# Substitutions in an antibody Fv against a phage gp6-like connector protein

The target is a phage gp6-like head-tail connector protein from Microbulbifer.

Target sequence: MIFDLALVKKQLIVDHSEEDEYIQSLCIAAEQAFNNYCSRTLFATDADLSGAPENAVLLTESIQLGAMVLVGSWYENREGGRKLPMPTRLLWDPYRWLNV

Starting Fv, numbered sequentially along each chain: VH: EVQLVESGPALVKPTQTLTLTCSFSGFSLSTENVGVSWIRQPPGKALEWLALILNTGAFDYITYSSSLKTRLTISKDTSKSQVVLTMTNMDPVDTATYYCARAVISEEVGQLLLDLWGRGTLVTVSS VL: QPVLTQPPSASGTPGQRVTISCSGSSSTFGKLKISWYQQVPGTAPKLLIYGNSKRPSGVPDRFSGSKSATSASLAISGLQSEDEADYYCAAYNTLEVPQAVFGGGTKLTVL

Predicted starting complex, target first:
Amino acid sequence: MIFDLALVKKQLIVDHSEEDEYIQSLCIAAEQAFNNYCSRTLFATDADLSGAPENAVLLTESIQLGAMVLVGSWYENREGGRKLPMPTRLLWDPYRWLNV
Amino acid sequence: EVQLVESGPALVKPTQTLTLTCSFSGFSLSTENVGVSWIRQPPGKALEWLALILNTGAFDYITYSSSLKTRLTISKDTSKSQVVLTMTNMDPVDTATYYCARAVISEEVGQLLLDLWGRGTLVTVSS
Amino acid sequence: QPVLTQPPSASGTPGQRVTISCSGSSSTFGKLKISWYQQVPGTAPKLLIYGNSKRPSGVPDRFSGSKSATSASLAISGLQSEDEADYYCAAYNTLEVPQAVFGGGTKLTVL
């Protein structure tokens, strides 16, 4: 899991562990949403990209902030809006892998 | 009608902390994808972005100018329609007109815009 | 860290067409959306162009914007004396750390 659970919980102001598995599932889904939206393969900031796919990208603060907005949207609205929040799209759009 | 008004001290001594308040009307920070940004302009010089606070629905999205990050804090009071900027360790080079502006994320173009600005307030840091 | 570079000044006579450029590194600039702000001396800036080429309501169509991979341009046709102002290009760069960036500004003089 690329996103840190403790950091995400701090941003959501969640100070208990009863929903940790649920929040972890949202973080994994956010990673998949980034990869799908950007056509990228996301790696942790300190990952060695030797042998990585051509579309590999390292985690940045902007990617993380976009993911936290998305996770926050899902956590606050469990009915399941599927549309990416506008702040998430703003932060992620420059990473989109345009067919080269 | 949307309005923003900056207020704070006109004179600050070196090393002091500056506190500026943006009081606004005609919009709410409870609206998603709307926020407030601070920008400064030294006399006769270019605009310099300082900070942004924006409502994402789940939490406040806050960003700072990288060169000033350690000196800046932005916060909001939605019930008072105010945003507050503090800037520590003021220096004569920080003498500038300070603006607050409404920030919006345009869905049409996927861009952050500063679409309405306050008139600005001059802060002089005397040596 | 990306810098938006503008010429420090421009000039023209009434009725002429003037362009003001804004440039940056090709690897970053091509991914940015550019806005332009007009600042009449002694006043606050006003949003003039957004999304590279779109005008907010109330901005005359003699103001136009364009963008390529390495530069953006603001064009003012039918130049008028009230167009004498400072013009800033701007972007919100979200590559790495999110930063709003202004160009250095261009002082337009109407002769």
């Amino acid at each position: 899991m690329i996103f840190d659970l403790a950091l995400v919980k701090k941003q959501l102001i969640v100070d208990h562990s009863e929903e940790d598995e649920y929040i972890q599932s949202l973080c994994i889904a956010a990673e998949q949403a980034f990869n799908n939206y950007c056509s990228r393969t996301l790696f942790a900031t300190d990952a060695d990209l030797s042998g990585a796919p051509e579309n590999a990208v390292l985690l940045t603060e902007s990617i993380q902030l976009g993911a936290m907005v998305l996770v926050g949207s899902w956590y606050e609205n469990r009915e399941g809006g599927r549309k990416l929040p506008m702040p998430t799209r703003l932060l992620w759009d420059p990473y989109r892998w345009l067919n080269v | 009608e949307v309005q923003l008004v900056e207020s704070g001290p006109a004179l600050v001594k070196p090393t002091q902390t500056l506190t500026l308040t943006c009081s606004f009307s005609g919009f709410s920070l409870s609206t998603e994808n709307v926020g407030v940004s601070w920008i400064r302009q030294p006399p006769g010089k270019a605009l310099e972005w300082l900070a942004l606070i924006l409502n994402t629905g789940a939490f406040d999205y806050i960003t700072y100018s990288s060169s000033l990050k350690t000196r800046l804090t932005i916060s909001k009071d939605t019930s008072k329609s105010q945003v507050v900027l503090t800037m520590t360790n003021m220096d004569p080079v920080d003498t500038a007109t300070y603006y607050c502006a409404r920030a919006v994320i345009s869905e049409e173009v996927g861009q952050l815009l500063l679409d309405l600005w306050g008139r600005g307030t001059l802060v002089t840091v005397s040596s | 860290q990306p810098v938006l570079t503008q010429p420090p000044s421009a000039s023209g006579t009434p009725g002429q067409r003037v362009t003001i450029s804004c440039s940056g590194s090709s690897s970053t600039f091509g991914k940015l959306k550019i806005s332009w702000y007009q600042q009449v001396p002694g006043t606050a800036p006003k949003l003039l162009i957004y999304g590279n080429s779109k005008r907010p309501s109330g901005v005359p169509d003699r103001f136009s914007g364009s963008k390529s991979a390495t530069s953006a341009s603001l064009a003012i046709s039918g130049l008028q004396s009230e167009d004498e102002a400072d013009y800033y290009c701007a972007a919100y760069n979200t590559l790495e750390v999110p930063q709003a960036v202004f160009g250095g500004g261009t002082k337009l003089t109407v002769l």

All structures and binding effects here are model predictions, and experiments might show otherwise.

## Round 1: VL Leu95Tyr

VL Leu95, in CDR-L3, packs against target Pro94 and Tyr95. In the presence of tyrosine, predicted binding appears unaffected, and leucine stays.

The ring reaches the same two residues, suggesting room for a larger side chain but little to gain. Neighbouring VL Thr94 picks up contact with target Leu90 while losing hydrogen bonds to target Leu91 and Tyr95.

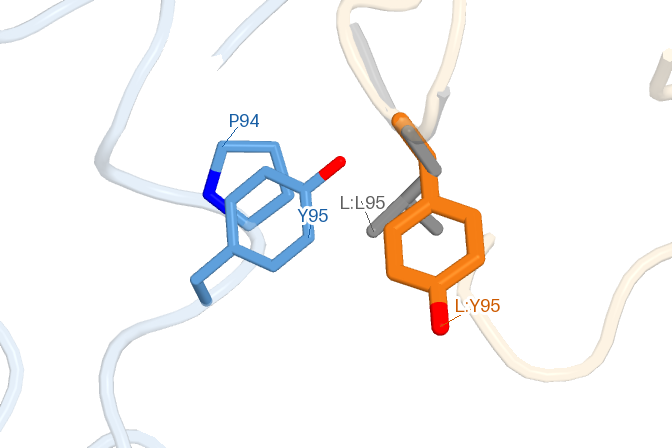
VL Leu95Tyr beside target Pro94 and Tyr95, with the old side chain gray, the new one orange and target residues blue. Here and below, any dashes link polar atoms that lie close in one sampled model; the discussion ignores those that don't recur across predictions.

## Round 2: VH Asn33Leu + Leu112Gly

VH Asn33, in CDR-H1, rests against target Met86, while VH Leu112, in CDR-H3, only grazes target Leu90. Predicted binding deteriorates sharply, and the pair is discarded.

The complex cannot be modelled with confidence, so there are no new contacts to read. Glycine may loosen CDR-H3, or leucine may fit poorly in place of asparagine; the effects cannot be separated.

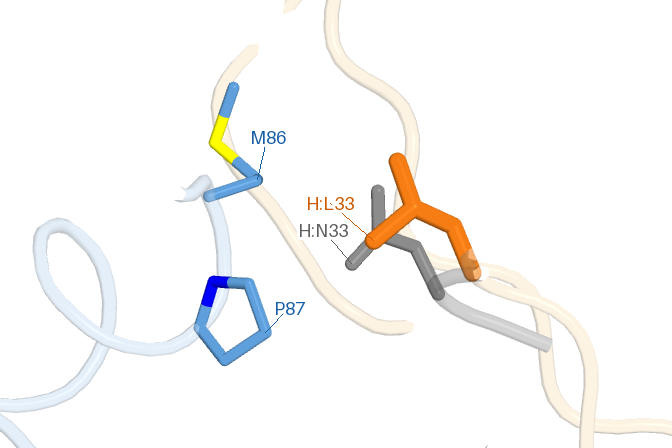
VH Asn33Leu with target Met86 and Pro87.

## Round 3: VL Glu96Gly

VL Glu96, in CDR-L3, hydrogen-bonds through its backbone to target Ser62 and Tyr95. The predicted verdict on the glycine variant is an improved binder, and it becomes the best design so far.

Those bonds need no side chain and all survive, although VL Thr94 loses its bond to the target Leu90 backbone. No new contact explains the gain. Glycine may ease the loop's turn, or removing a negative charge near target Glu61 may help.

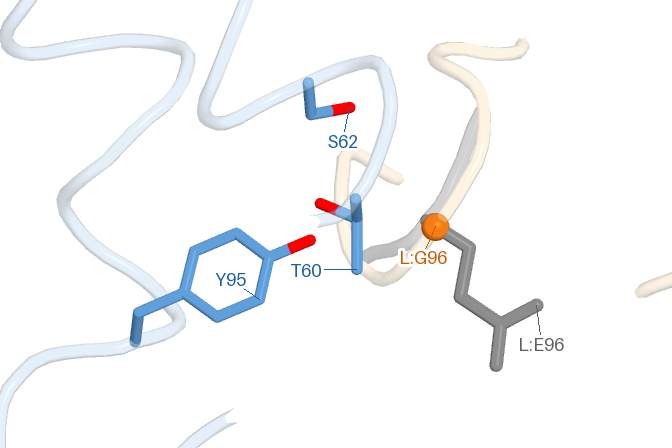
VL Glu96Gly with target Thr60, Ser62 and Tyr95.

## Round 4: VL Pro98Thr

VL Pro98, in CDR-L3, sits against target Glu61, Ser62 and Leu91. With threonine here, predicted binding appears greatly diminished, so proline is kept.

No reliable binding pose emerges. Proline's ring probably both supplies a nonpolar surface and holds the loop in shape for its backbone hydrogen bonds.

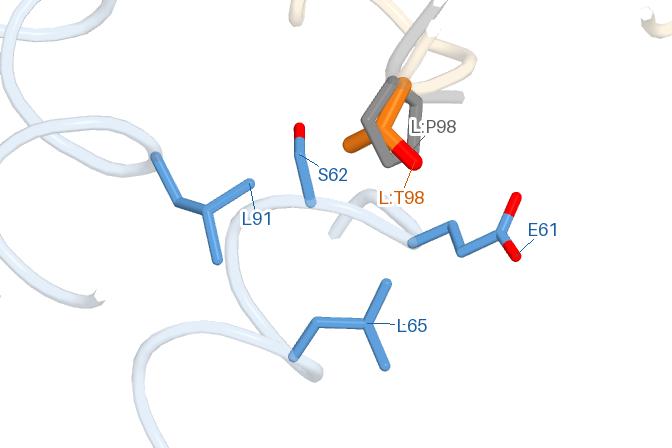
VL Pro98Thr with target Glu61, Ser62, Leu65 and Leu91.

## Round 5: VH Leu112Glu + VL Lys31Asp

VH Leu112 now packs against target Leu90. VL Lys31, in CDR-L1, touches target Pro94 and lies near the like charge of target Arg40. Predicted binding deteriorates versus the best design so far, and neither substitution is retained.

VH Glu112 scarcely reaches target Leu90, and VL Asp31 makes no lasting contact, even with target Arg40. VH Glu107 loses its salt bridge to target Lys83, and VL Thr94 shifts a hydrogen bond from target Leu91 to Leu90. Lost nonpolar packing at either substituted site could be responsible.

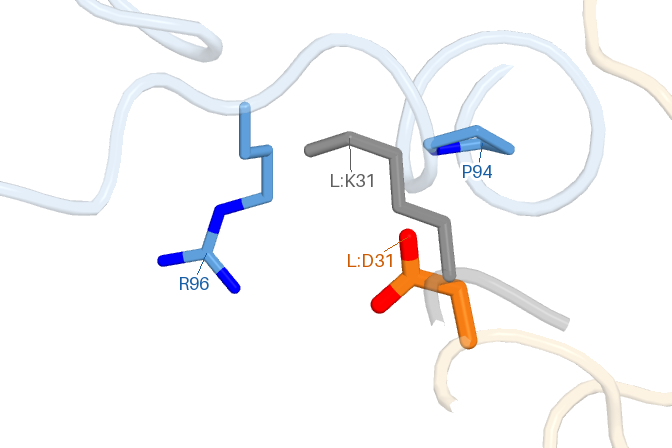
VL Lys31Asp with target Pro94 and Arg96.

## Round 6: VH Ile105Thr + VL Leu95Phe

VH Ile105, in CDR-H3, lies against target Met86, Pro87 and Leu90, and VL Leu95 against target Pro94 and Tyr95. This variant is a predicted impaired binder and is set aside.

VL Phe95 keeps both partners, but VH Thr105 only brushes target Met86 and Leu90. New contacts from VH Leu54, VL Lys31 and VL Leu32 do not compensate. Since tyrosine is tolerated at VL 95, the smaller, more polar threonine on a hydrophobic patch is the likelier cause, though it is not tested alone.

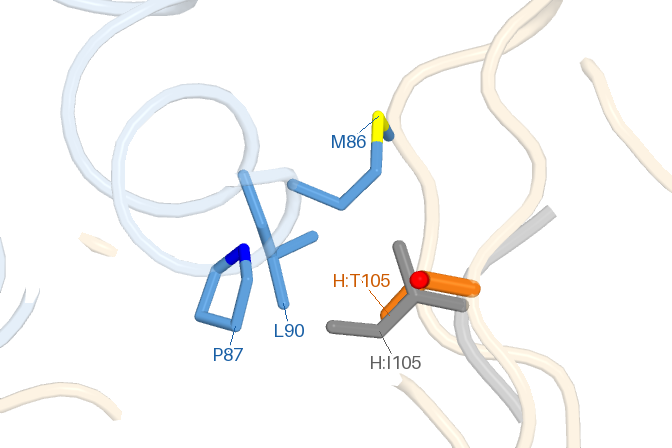
VH Ile105Thr with target Met86, Pro87 and Leu90.

## Round 7: VL Leu95Val

VL Leu95 spans target Pro94 and Tyr95. In the presence of valine, predicted binding appears diminished, and leucine remains.

Valine reaches only target Pro94, while VL Thr94 regains its bond to the target Leu90 backbone. The position seems to need enough length to reach target Tyr95, as leucine, tyrosine and phenylalanine all do.

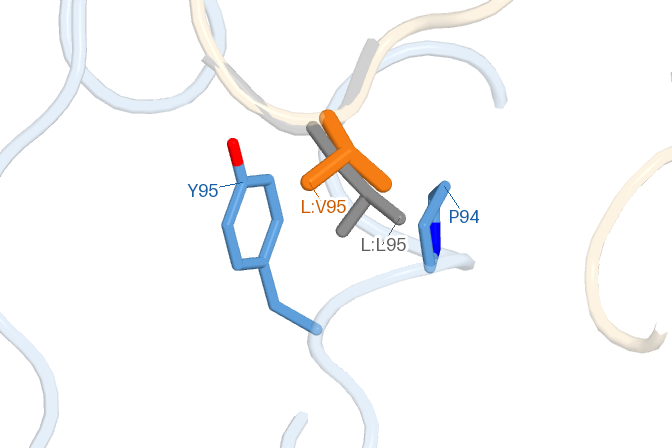
VL Leu95Val with target Pro94 and Tyr95.

## Round 8: VL Phe29Ile + Gly30Ala

Neither VL Phe29 nor VL Gly30, both in CDR-L1, touches the target consistently. Predicted binding improves over the best design so far, and both substitutions are carried forward.

The new residues also stay off the target, but nearby VL Leu32 now meets target Pro94. The effect is probably indirect, through reshaping or stiffening of the loop, and cannot be assigned to either substitution.

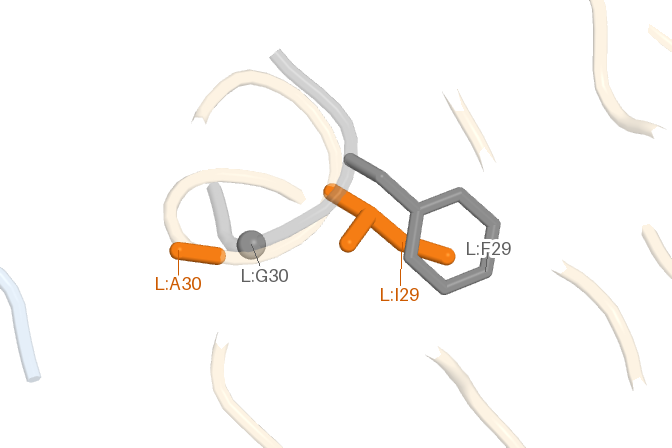
VL Phe29Ile + Gly30Ala, with no target residue close enough to draw.

## Round 9: VL Thr94Arg

VL Thr94, in CDR-L3, packs against target Leu91 and hydrogen-bonds to that residue's backbone; its own backbone bonds to target Ser62 and Tyr95. The arginine variant is a predicted impaired binder, so threonine stays.

Arginine keeps the bonds to target Ser62 and Tyr95, shifts the other to target Leu90, and touches target Leu90, Leu91 and Pro94. VH Glu107 gains a salt bridge to target Arg89, but VH Leu112 and VL Lys31 lose their packing. A long, charged side chain may crowd this nonpolar site.

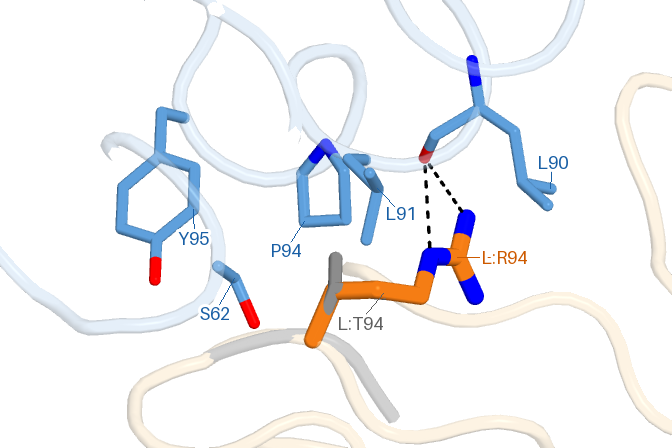
VL Thr94Arg with target Ser62, Leu90, Leu91, Pro94 and Tyr95.

## Round 10: VH Leu112Met + VL Thr94Trp

VH Leu112 contacts target Leu90, and VL Thr94 engages target Ser62, Leu91 and Tyr95. With both replaced, predicted binding appears greatly diminished, and the pair is dropped.

The placement of the Fv becomes too uncertain to interpret. Bulky tryptophan is the more plausible cause, given the arginine result, but methionine may contribute.

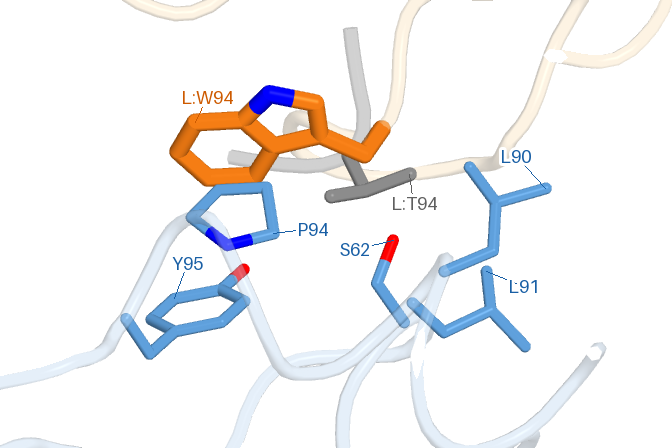
VL Thr94Trp with target Ser62, Leu90, Leu91, Pro94 and Tyr95.

## Round 11: VH Phe59Gln + Leu112Phe

VH Phe59, in CDR-H2, covers target Gln11, Met68 and Val69, while VH Leu112 meets target Leu90. Predicted binding deteriorates, leaving the best design so far unchanged.

VH Phe112 still meets target Leu90, whereas VH Gln59 retains only target Gln11. Losing the ring's hydrophobic contact with target Met68 and Val69 is a likely explanation, though the pairing leaves this unproven.

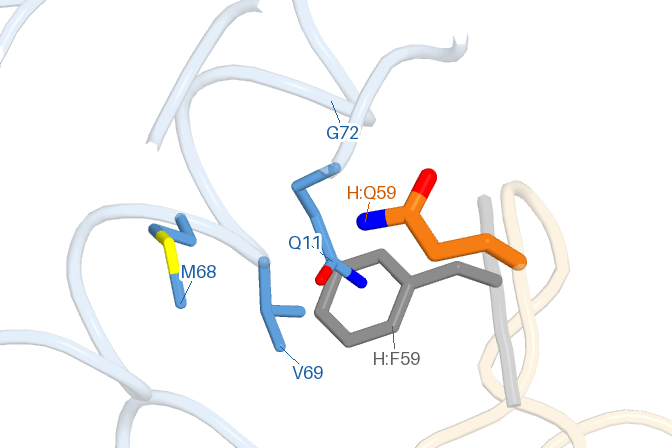
VH Phe59Gln with target Gln11, Met68, Val69 and Gly72.

## Round 12: VH Gly110Leu

VH Gly110, in CDR-H3, makes only glancing contact with target Leu90. The predicted verdict on the leucine variant is an improved binder, and it becomes the best design so far.

Leucine packs against target Arg89, Leu90 and Asp93, while VH Leu112 gives up its contact with target Leu90. The added side chain probably fills vacant space, covering the target leucine and the carbon portions of its charged neighbours.

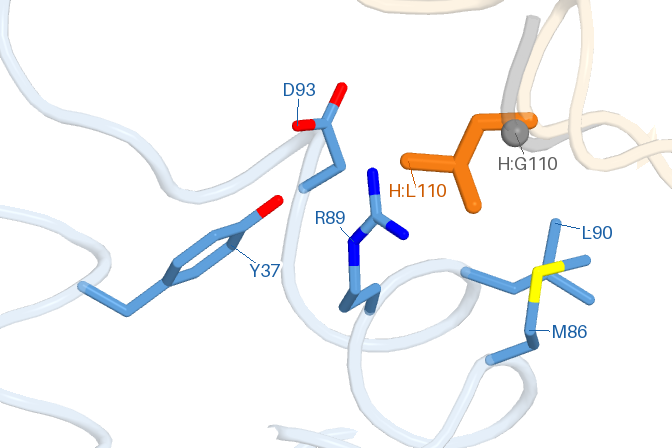
VH Gly110Leu with target Tyr37, Met86, Arg89, Leu90 and Asp93.

## Round 13: VL Thr94Tyr

VL Thr94 still nestles against target Leu91 and hydrogen-bonds to target Ser62, Leu91 and Tyr95. In the presence of tyrosine, predicted binding appears greatly diminished, and threonine is kept.

The ring touches target Leu90, Leu91 and Pro94, and VH Asn33 gains target Pro87. However, the bond to the target Leu91 backbone disappears, and VL Tyr92 loses target Leu90. As with arginine, extra bulk seems to disturb neighbours and sacrifice a well-placed small hydroxyl side chain.

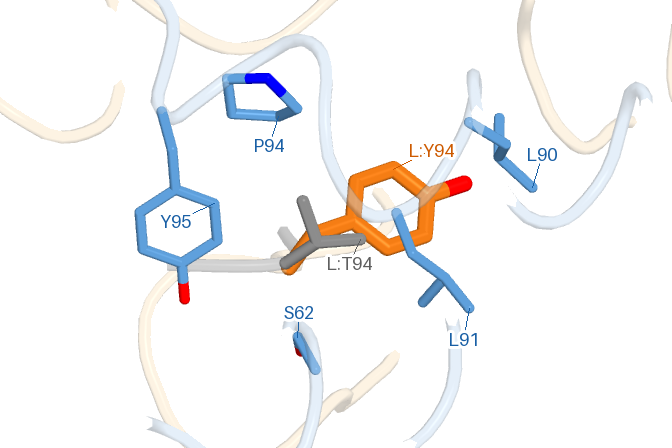
VL Thr94Tyr with target Ser62, Leu90, Leu91, Pro94 and Tyr95.

## Round 14: VL Leu32Phe

VL Leu32, in CDR-L1, leans on target Pro94. With phenylalanine, predicted binding holds steady versus the best design so far, which keeps leucine.

The ring finds the same proline and nothing more, so either hydrophobic side chain appears sufficient.

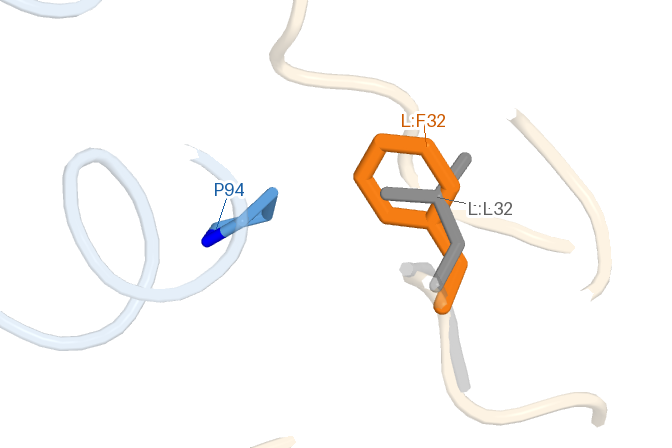
VL Leu32Phe with target Pro94.

## Round 15: VH Ala58Pro + VL Pro56Arg

VH Ala58, in CDR-H2, sits against target Gly72; VL Pro56, in CDR-L2, has no persistent target contact. This variant is a predicted equivalent binder and is not carried forward.

VH Pro58 adds contact with target Ser73, VL Arg56 stays off the target, and VL Lys33 forms a salt bridge with target Asp93. These additions may be worth little, or may be offset by costs the contacts do not reveal.

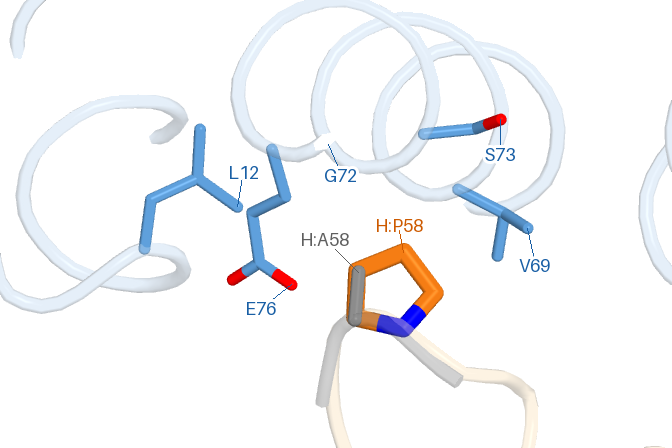
VH Ala58Pro with target Leu12, Val69, Gly72, Ser73 and Glu76.

## Round 16: VH Ser106Ile

VH Ser106, in CDR-H3, lightly brushes target Met86. In the presence of isoleucine, predicted binding appears unaffected, and serine stays.

Isoleucine makes no stable target contact, although VH Glu107 now touches target Arg89 and VH Leu112 regains target Leu90. The side chain probably lies too far from the target for its hydrophobicity to help.

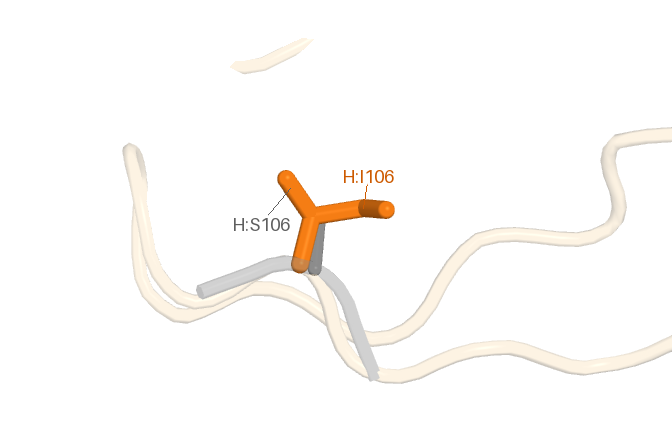
VH Ser106Ile, with no target residue close enough to draw.

## The final design and what the target wants

The best design overall comes from round 12 and carries VH Gly110Leu with VL Phe29Ile + Gly30Ala + Glu96Gly. Its predicted binding is far better than that of the starting Fv, and its interface is modelled with confidence.

Final sequence: VH: EVQLVESGPALVKPTQTLTLTCSFSGFSLSTENVGVSWIRQPPGKALEWLALILNTGAFDYITYSSSLKTRLTISKDTSKSQVVLTMTNMDPVDTATYYCARAVISEEVLQLLLDLWGRGTLVTVSS VL: QPVLTQPPSASGTPGQRVTISCSGSSSTIAKLKISWYQQVPGTAPKLLIYGNSKRPSGVPDRFSGSKSATSASLAISGLQSEDEADYYCAAYNTLGVPQAVFGGGTKLTVL

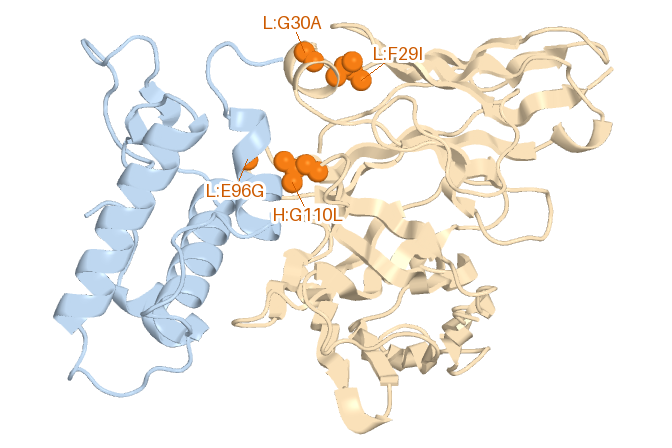
The whole final complex, with the target pale blue, the binder pale orange and side chains that differ from the start as orange spheres.

The predictions favor hydrophobic coverage of a largely helical target surface. VH Ile105 and Leu110, with VL Tyr92, cover the patch around target Met86, Pro87 and Leu90. VH Phe59 covers target Met68 and Val69, beside the untested VH Thr56 and Tyr61. Target Pro94 accepts leucine or phenylalanine at VL 32, and VL 95 needs a side chain long enough to reach target Tyr95 as well.

In CDR-L3, the predictions favor small threonine at VL 94, glycine at VL 96 and proline at VL 98, preserving backbone hydrogen bonds to target Ser62 and Tyr95. VL Ile29 and Ala30 are favored as a pair, without touching the target.

The predictions disfavor bulk at VL 94, shortening VL 95 and replacing VL Pro98 with threonine. On evidence from paired substitutions only, they also argue against polar residues at VH 59 or 105 and for caution at VH 112. Extra contacts or salt bridges alone do not ensure better predicted binding.